# A tyrosine loop and a helical groove: designing a minibinder against a putative sulfotransferase domain

## The site and the starting design

The most distinctive residue of this site is a tyrosine in an exposed loop, with a glycine beside it and positively charged residues just before it. The target is a putative sulfotransferase domain-containing protein from a viral metagenome, and the binder is a small helical protein. Structures and outcomes alike are computed: each reported effect rests on how a structure prediction model scores the interface, not on a measurement.

Target sequence: MSWAKYQMFSQLRKFEKILVTGPQRSGTTICAKMISEDTGHKLILEEVFGNSLESFSIIVRGEINFVIQCPAMNKYIHRFDDDITAIILMRRNVDDIIASEKRIAWEGTSELKRYGLSAGIIADIKYNYWNTYQKHKITNAFEIEYEDLAVHPLWVPKEERRNFTSRQIRLGE

Starting binder sequence: MTKKEKLADLLLKLYALFKKDIKELSEKDEEAFEKMAYYEAFEEAWDVLIDIVSDNVGGMTLEELVERAAKALKRFKEARE

Co-folded model of the target and the binder:
């Protein structure tokens, strides 16, 4: 039996390159995994290139048929626009981003938040930058709500799905 | 006021001006946006804001970040008049 009654992201298969960005704690990792599953594209996680625009650029220029998780590249993401590339912004309820941030201790991330700005304000700035400056420069721009991912088969291991599905528990974090 | 608090205050003021201008310019009018007399100041203001909230600051000290944010805010305010 198919695990996906609807292959949520299968229409993204037509793109040779799929870039998934957004604020930290907005679900870029799980979304990239779901897209990889539905399209068959190779999955590239942020740990491969970290915060290096140079390393990111080498990968994106030198590879095809991939989905890449790249929250740190949010500022630069529109520079990689072309006809064969999908660029996806992850959206998540800002209060839930704040709650997720509180649950995770990050020495490096703490310094970012210690510029006196909350995780919520940082997310709002990044969403406004996308809305007002970036998306109009992108040929194939998509926005995915974190809250919509809960119906995807990869959200819950198949051995546990009936428990979560029957209770409609929100998945992830 | 600490340097961290001053930096946050400057960034919030810069962001408030950006939000006001963007609401007035319409997201569908990108060509008019690019032809505005303050284009260079607006681009610099965005670069400062996004770099700092993304922790893309290189080796800059907190004092240097405050100076960069203050300069960008001043130039953007002047360009909007």
């Amino acid at each position: 039996m198919s695990w996906a009654k609807y292959q949520m992201f299968s229409q993204l298969r037509k793109f040779e390159k799929i870039l998934v960005t957004g604020p930290q704690r907005s679900g870029t990792t799980i979304c990239a995994k779901m897209i990889s599953e539905d399209t068959g594209h190779k999955l590239i996680l942020e740990e491969v290139f970290g915060n290096s625009l140079e390393s990111f650029s080498i990968i994106v220029r030198g590879e095809i048929n991939f989905v890449i998780q790249c929250p740190a590249m949010n500022k630069y993401i529109h520079r990689f626009d072309d006809d064969i590339t999908a660029i996806i912004l992850m959206r998540r309820n800002v209060d839930d981003i704040i709650a997720s941030e509180k649950r995770i201790a990050w020495e490096g991330t703490s310094e970012l938040k210690r510029y006196g700005l909350s995780a919520g304000i940082i997310a709002d700035i990044k969403y406004n930058y996308w809305n007002t400056y970036q998306k109009h420069k992108i040929t194939n721009a998509f926005e995915i709500e974190y809250e919509d991912l809960a119906v995807h088969p990869l959200w819950v291991p198949k051995e546990e799905r009936r428990n979560f599905t029957s209770r409609q528990i929100r998945l992830g974090e | 006021m600490t340097k961290k608090e001053k930096l946050a205050d400057l960034l919030l003021k810069l962001y408030a001006l950006f939000k006001k201008d963007i609401k007035e310019l319409s997201e569908k009018d990108e060509e008019a946006f690019e032809k505005m007399a303050y284009y260079e100041a607006f681009e610099e203001a965005w670069d400062v804001l996004i770099d700092i909230v993304s922790d893309n600051v290189g080796g800059m000290t907190l004092e240097e970040l405050v100076e960069r944010a203050a300069k960008a805010l001043k130039r953007f305010k002047e360009a909007r008049e």

The tyrosine is the target's Tyr115. In the starting model, the binder's Lys4, Leu7, Ile52, Asp55 and Leu65 all touch it. Beyond the loop, the site continues over target helices that carry Lys75, Ile122, Asp124, Ile125, Tyr129 and Tyr133. Binder helices 1 and 3 cover most of this surface. Each step below is compared with the current lead, which at first is the starting design.

## Helix 3 over lysine 75, and the contacts at the loop

The first step is a single change in the middle of helix 3, isoleucine 50 to methionine. Ile50 packs against the target's Lys75 and Tyr129. Binding to the target under this change is predicted to be greatly improved, and the methionine is carried forward. Met50 keeps both contacts and adds the target's Lys126, which the neighbouring Val53 now touches too. A likely reason is that the longer, unbranched side chain covers more of this surface.

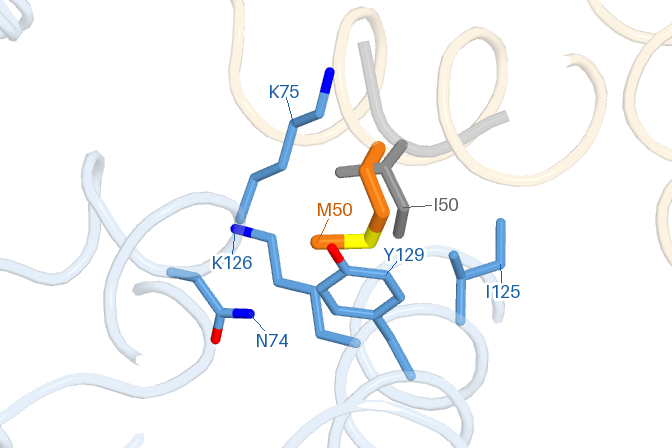
Isoleucine 50 to methionine, with the old side chain in gray, the new one in orange and target residues including Lys75, Lys126 and Tyr129 in blue. In every panel, a dashed line is a polar contact in that particular model; a bond that most other predictions lack is treated as absent in the text.

The next step turns to helix 1, with alanine 8 to valine. Ala8 rests on the target's Gly116. Under this variant, interaction with the target is predicted to be disfavoured, so the current lead stays. Val8 touches Tyr115 instead of Gly116, while Lys4 loses Gly116, Leu11 loses Leu117 and Ile52 loses Tyr115. The bulkier side chain probably crowds a place that suits a small one.

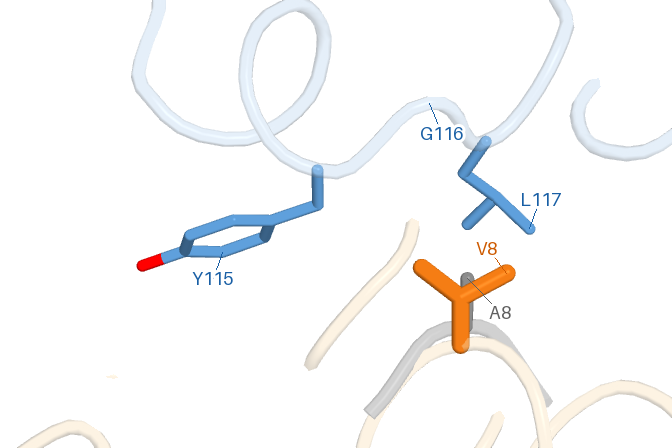
Alanine 8 to valine, near target residues Tyr115, Gly116 and Leu117.

Two changes follow together: alanine 8 to serine and, in the loop after helix 3, aspartate 55 to asparagine. Ala8 touches the target's Gly116, while Asp55 forms a salt bridge with Arg114 and both hydrogen-bonds to and packs against Tyr115. For the binder carrying both changes, the predicted association is strongly disfavoured relative to the current lead, which is kept. The model gives no dependable placement for the pair, so no new contacts can be read. Losing the charge opposite Arg114 may contribute, but the two changes are not separated.

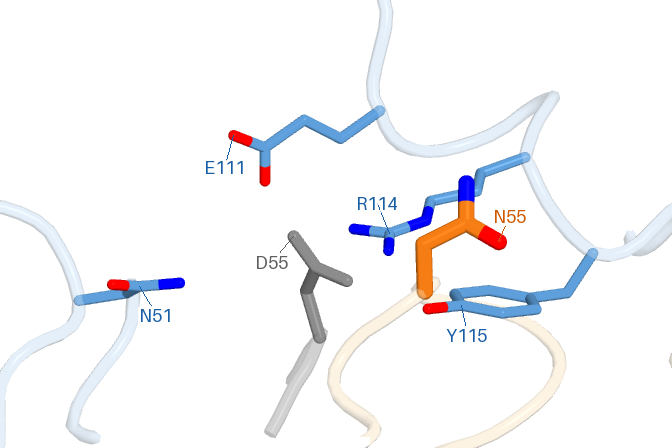
Aspartate 55 to asparagine, laid onto the earlier design's pose, with target residues Asn51, Glu111, Arg114 and Tyr115.

## Tyrosine 15 and the surroundings of tyrosine 115

Tyrosine 15 to phenylalanine removes one hydroxyl group from the centre of helix 1. Tyr15 hydrogen-bonds to the target's Asp124, including its backbone, and to Asn128, and it packs on Asp124 and Ile125. The variant is predicted to show binding on par with the current lead, which remains in place. Phe15 makes no hydrogen bonds but still packs on Asp124, Ile125 and Asn128. Elsewhere, Lys19 loses a salt bridge with Asp124, Glu43 a hydrogen bond to Tyr133 and Val53 its contact with Lys126. The retained aromatic ring may matter more here than the hydroxyl.

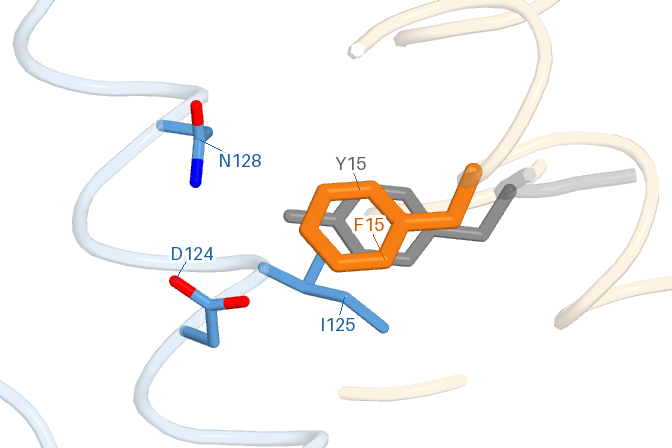
Tyrosine 15 to phenylalanine, beside target residues Asp124, Ile125 and Asn128.

Three changes then meet around the target's tyrosine: isoleucine 52 to valine, aspartate 55 to glycine and leucine 65 to isoleucine. Ile52 and Leu65 both pack on Tyr115, and Asp55 bonds to it as well as to Arg114. According to the structural model, the combination decreases binding to the target, and the current lead is unchanged. Val52 still packs on Tyr115, but Ile65 only grazes it, and Gly55 has little contact with Asn51 or Arg114. Lys4 also loses Tyr115 and Gly116. Glycine has no side chain to replace aspartate's interactions, a plausible part of the loss, though the three changes cannot be ranked.

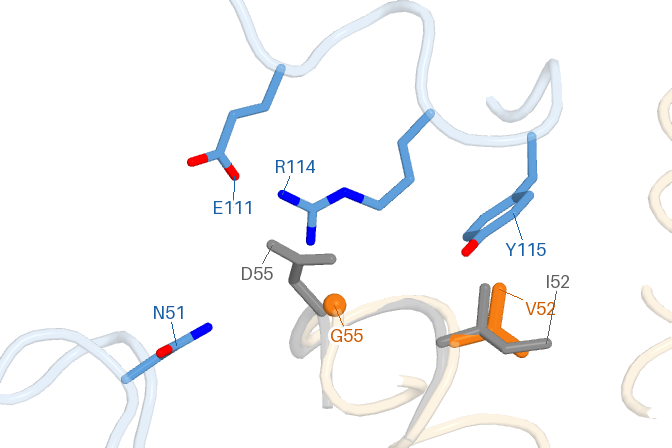
Isoleucine 52 to valine and aspartate 55 to glycine, near target residues Asn51, Arg114 and Tyr115.

Another pair joins the two main helices: leucine 12 to methionine and methionine 50 to phenylalanine. Leu12 packs on the target's Leu117 and Ile121; Met50 covers Lys75, Lys126 and Tyr129. With both changes, this binder is predicted to grip the target worse, so neither is adopted. Met12 keeps Leu117 but not Ile121, and Phe50 touches Ile122 and Lys126. The binder also settles in a different pose, so the result cannot be pinned on either side chain.

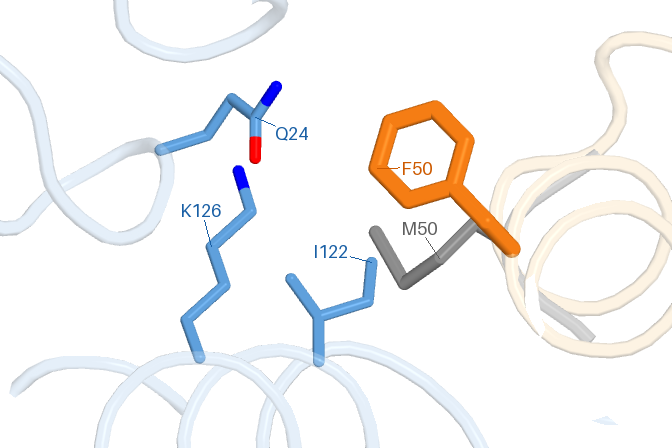
Methionine 50 to phenylalanine, with the old binder laid onto the new pose and target residues Ile122 and Lys126 shown.

The following step changes lysine 4 to arginine, at the start of helix 1, and valine 57 to phenylalanine, in the loop before helix 4. Lys4 hydrogen-bonds to the backbone of the target's Lys113 and packs on Arg114, Tyr115 and Gly116; Val57 hardly meets Tyr115. Binding to the target under these changes is predicted to be impaired, and the current lead holds. Arg4 bonds to the backbones of Lys113 and Arg114 but packs only on Arg114. Phe57 gains Tyr115 while Leu65 loses it. Arginine carries the same charge as lysine, so the cost may lie in its greater bulk or in that of Phe57; the pair does not say which.

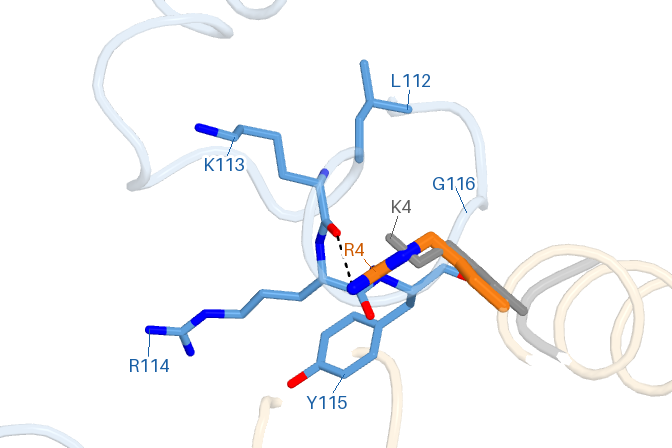
Lysine 4 to arginine, close to target residues Lys113, Arg114, Tyr115 and Gly116.

## The charge at lysine 75 and the hydrophobic faces

Aspartate 47 to serine is tested alone on helix 3. Asp47 forms a salt bridge with the target's Lys75. Under the serine variant, interaction with the target is predicted to be disfavoured, and aspartate is retained. Ser47 hydrogen-bonds to Lys75 through both its side chain and its backbone. The likely cost is the negative charge, which a neutral serine cannot supply.

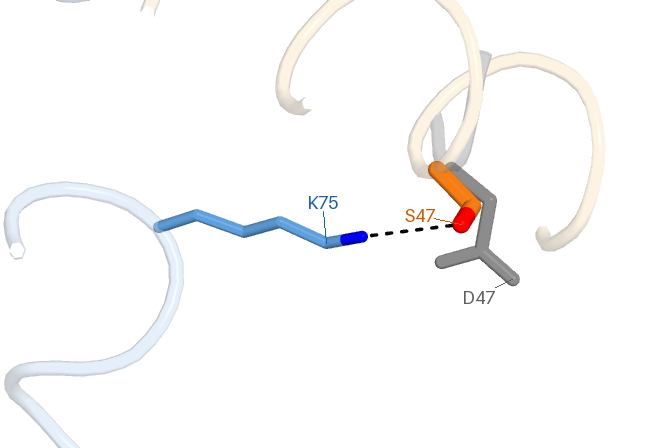
Aspartate 47 to serine, facing target residue Lys75.

The next combination is leucine 7 to glycine, leucine 49 to lysine and leucine 62 to isoleucine. Leu7 packs on the target's Tyr115, Leu49 on Ile125, and Leu62 has only marginal contact with Tyr115. For the binder carrying all three, the predicted association is strongly disfavoured relative to the current lead, which stays. No reliable arrangement emerges from which to read contacts. Removing one greasy side chain and placing a charge where another met Ile125 are plausible causes, but they are not isolated.

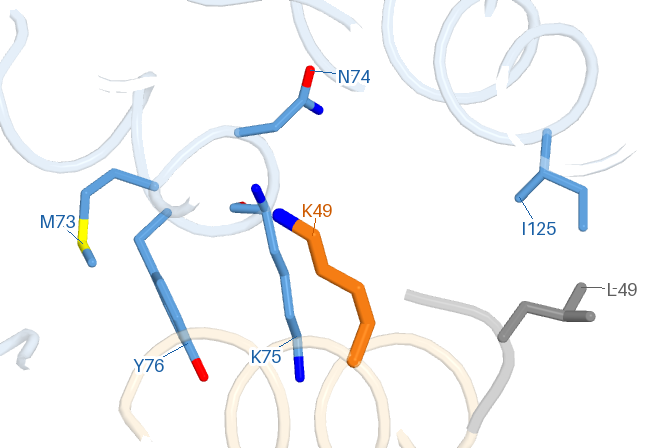
Leucine 49 to lysine, laid onto the earlier design's pose near target residues including Lys75 and Ile125.

Three more changes come together: leucine 7 to proline, tyrosine 15 to alanine and methionine 50 to phenylalanine. They replace a contact with the target's Tyr115, the polar and packing contacts with Asp124, Ile125 and Asn128, and the cover over Lys75, Lys126 and Tyr129. The variant is predicted to show much weaker binding than the current lead, so none is kept. Its placement is too uncertain to describe. Alanine lacks tyrosine's ring, and proline fits poorly inside a helix; either could contribute.

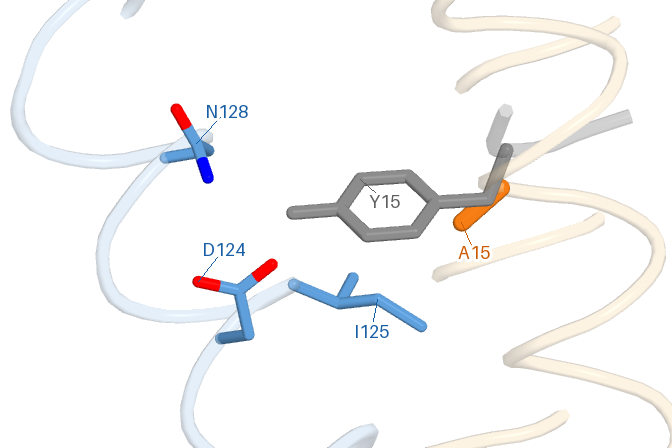
Tyrosine 15 to alanine, laid onto the earlier design's pose beside target residues Asp124, Ile125 and Asn128.

Helix 3 now takes tryptophan 46 to tyrosine, methionine 50 to valine and valine 53 to alanine. Trp46 packs on the target's Asn128, Tyr129 and Tyr133; Met50 on Lys75, Lys126 and Tyr129; Val53 on Ile122, Ile125 and Lys126. According to the structural model, the trio greatly decreases binding to the target, and the current lead survives. Again the model does not settle on a trustworthy pose. All three new side chains are smaller, so lost coverage is a reasonable inference for the set, not for any one member.

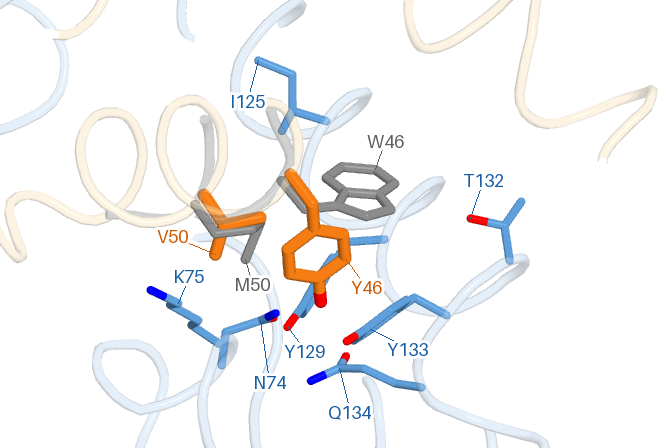
Tryptophan 46 to tyrosine and methionine 50 to valine, laid onto the earlier design's pose near target residues Lys75, Ile125, Tyr129 and Tyr133.

Leucine 12 to phenylalanine is a single change on helix 1. Leu12 packs on the target's Leu117 and Ile121. With phenylalanine, this binder is predicted to grip the target far worse, and leucine remains. Phe12 touches Ile121 but no longer Leu117. The larger ring probably fits this spot poorly.

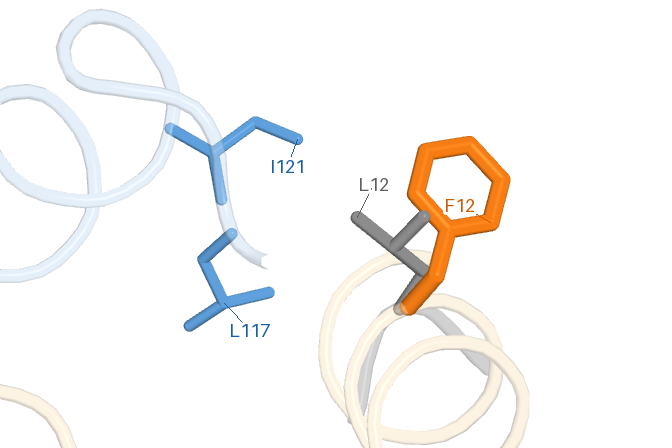
Leucine 12 to phenylalanine, at target residues Leu117 and Ile121.

## The edges of the interface

Two edge positions change next: lysine 4 to glutamate and asparagine 56 to histidine. Lys4 bonds to the backbone of the target's Lys113 and packs on Arg114, Tyr115 and Gly116; Asn56 bonds to and packs on Tyr76. Binding to the target under this pair is predicted to be improved, and both changes enter the current lead. Glu4 keeps Tyr115 and Gly116, while His56 touches Asn51 and Tyr76 and hydrogen-bonds to Asn51 and to the backbone of Ala72. A negative charge may suit the surroundings of Lys113 and Arg114 better, but the gain belongs to the pair.

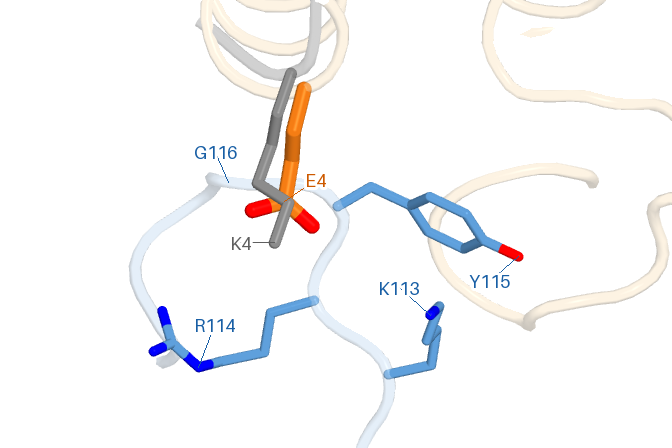
Lysine 4 to glutamate, near target residues Lys113, Arg114, Tyr115 and Gly116.

Tyrosine 15 to phenylalanine returns on this new background. Tyr15 has the same bonds to the target's Asp124 and Asn128 and the same packing on Asp124 and Ile125. Under this variant, interaction with the target is predicted to be essentially unaffected, and tyrosine is kept. Phe15 packs on Asp124, Ile125 and Asn128, while Lys19 loses Asp124, Trp46 loses Tyr133 and Val53 loses Lys126. The shared aromatic ring again offers a simple explanation.

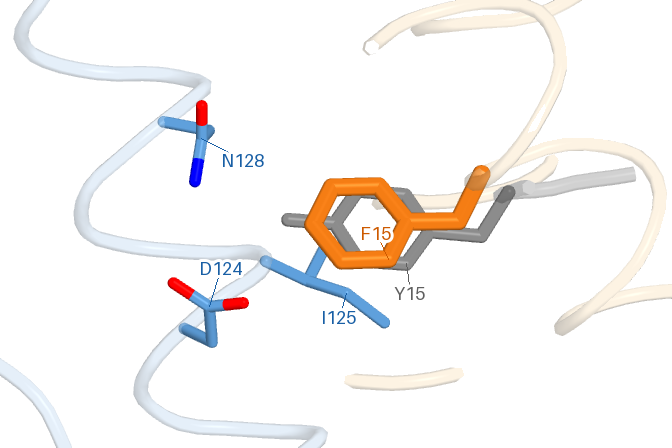
Tyrosine 15 to phenylalanine in the updated lead, with target residues Asp124, Ile125 and Asn128.

A further step combines alanine 37 to lysine, tyrosine 39 to serine and aspartate 55 to asparagine. Ala37 and Tyr39 have no steady contact with the target. Asp55 packs on Lys113 and Tyr115, hydrogen-bonds to Tyr115, and bonds to Asn51 through its own backbone. For the binder carrying all three, the predicted association is favoured over the current lead, and the set is carried forward. Lys37 reaches the target's Thr132 and His136, and the neighbouring Tyr38 gains packing and a hydrogen bond at His136. Asn55 keeps both hydrogen bonds and Lys113, but not the packing on Tyr115. The longer side chain at 37 may help by extending the interface, although its share is not isolated.

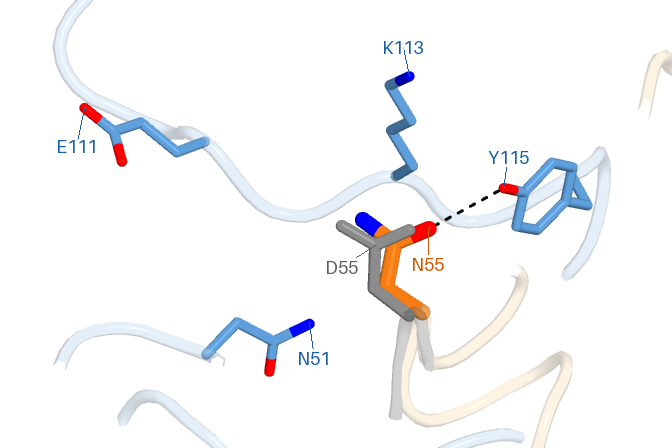
Aspartate 55 to asparagine, near target residues Asn51, Lys113 and Tyr115.

## Helices 1 and 3 together

The step after that changes glutamate 4 to proline, glutamate 43 to threonine and aspartate 51 to asparagine. Glu4 packs on the target's Tyr115 and Gly116 and bonds to the latter's backbone; Glu43 packs on Tyr133; Asp51 packs on Lys75 and forms a salt bridge with it. The variant is predicted to show much weaker binding than the current lead, which is retained. Pro4 barely reaches Tyr115, Ala8 loses Gly116, and Thr43 still meets Tyr133. Asn51 keeps packing and a hydrogen bond at Lys75, but its lost charge is one plausible cost among the three changes.

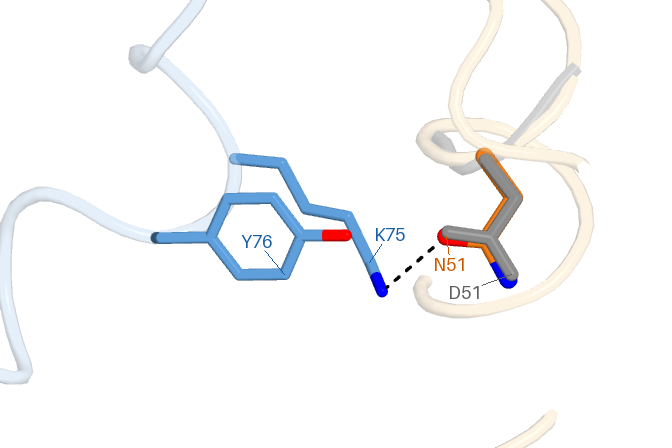
Aspartate 51 to asparagine, beside target residues Lys75 and Tyr76.

Tyrosine 15 to methionine is then paired with valine 53 to leucine. Tyr15 holds the target's Asp124, Ile125 and Asn128, and Val53 packs on Ile122, Ile125 and Lys126. According to the structural model, the pair greatly decreases binding to the target, so the current lead stands. There is no dependable pose to explain the loss. Methionine lacks an aromatic ring, which may matter, but the effect of Leu53 cannot be separated.

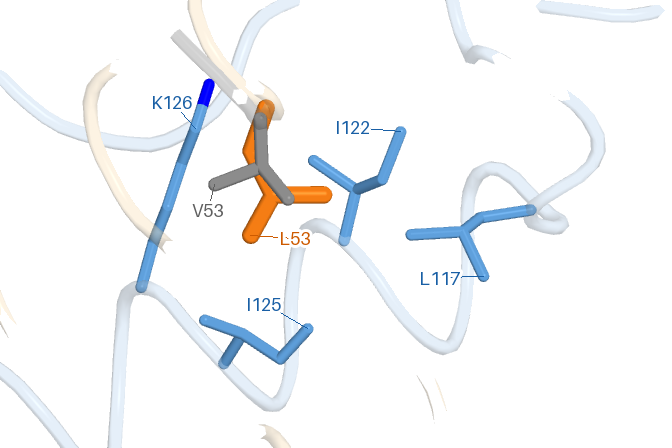
Valine 53 to leucine, laid onto the earlier design's pose near target residues Leu117, Ile122, Ile125 and Lys126.

## The final design

The overall best is the lead formed when Lys37, Ser39 and Asn55 joined Met50, Glu4 and His56. Its predicted binding is far stronger than that of the starting design, and its modelled interface is confident.

Final binder sequence: MTKEEKLADLLLKLYALFKKDIKELSEKDEEAFEKMKYSEAFEEAWDVLMDIVSNHVGGMTLEELVERAAKALKRFKEARE

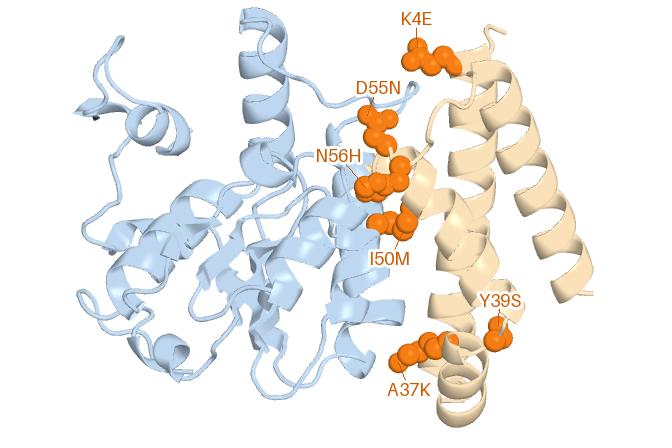
The whole final complex, with the target in pale blue, the binder in pale orange and the side chains that differ from the start as orange spheres.

## What this target wants from a binder

The predictions favor a hydrophobic centre with carefully placed charges around it. At position 50, a long, flexible methionine over the target's Lys75, Lys126 and Tyr129 is the clearest gain; phenylalanine and valine there appear only in losing combinations. Position 12 favors leucine against Leu117 and Ile121, and phenylalanine is best avoided. Position 8 favors a small alanine beside Gly116, since valine alone lowers the predicted binding.

At position 15, an aromatic ring appears to be enough beside Asp124, Ile125 and Asn128, because tyrosine and phenylalanine perform alike in the predictions. Alanine and methionine fail only in company, so their individual costs are uncertain. Leu7, Trp46, Leu49 and Val53 supply further packing that is sensible to keep, though no single change tests any of them.

Near Lys75, a negative charge at position 47 is favored over neutral serine, and Asp51 probably plays a similar part. Around Tyr115, glutamate at position 4 belongs to a winning pair, whereas arginine and proline belong to losing sets. Asparagine 55 appears in both a losing and a winning combination, so its value depends on context or on its partners. At the edges, His56 and Lys37 offer promising extra contacts, with their separate contributions still unresolved.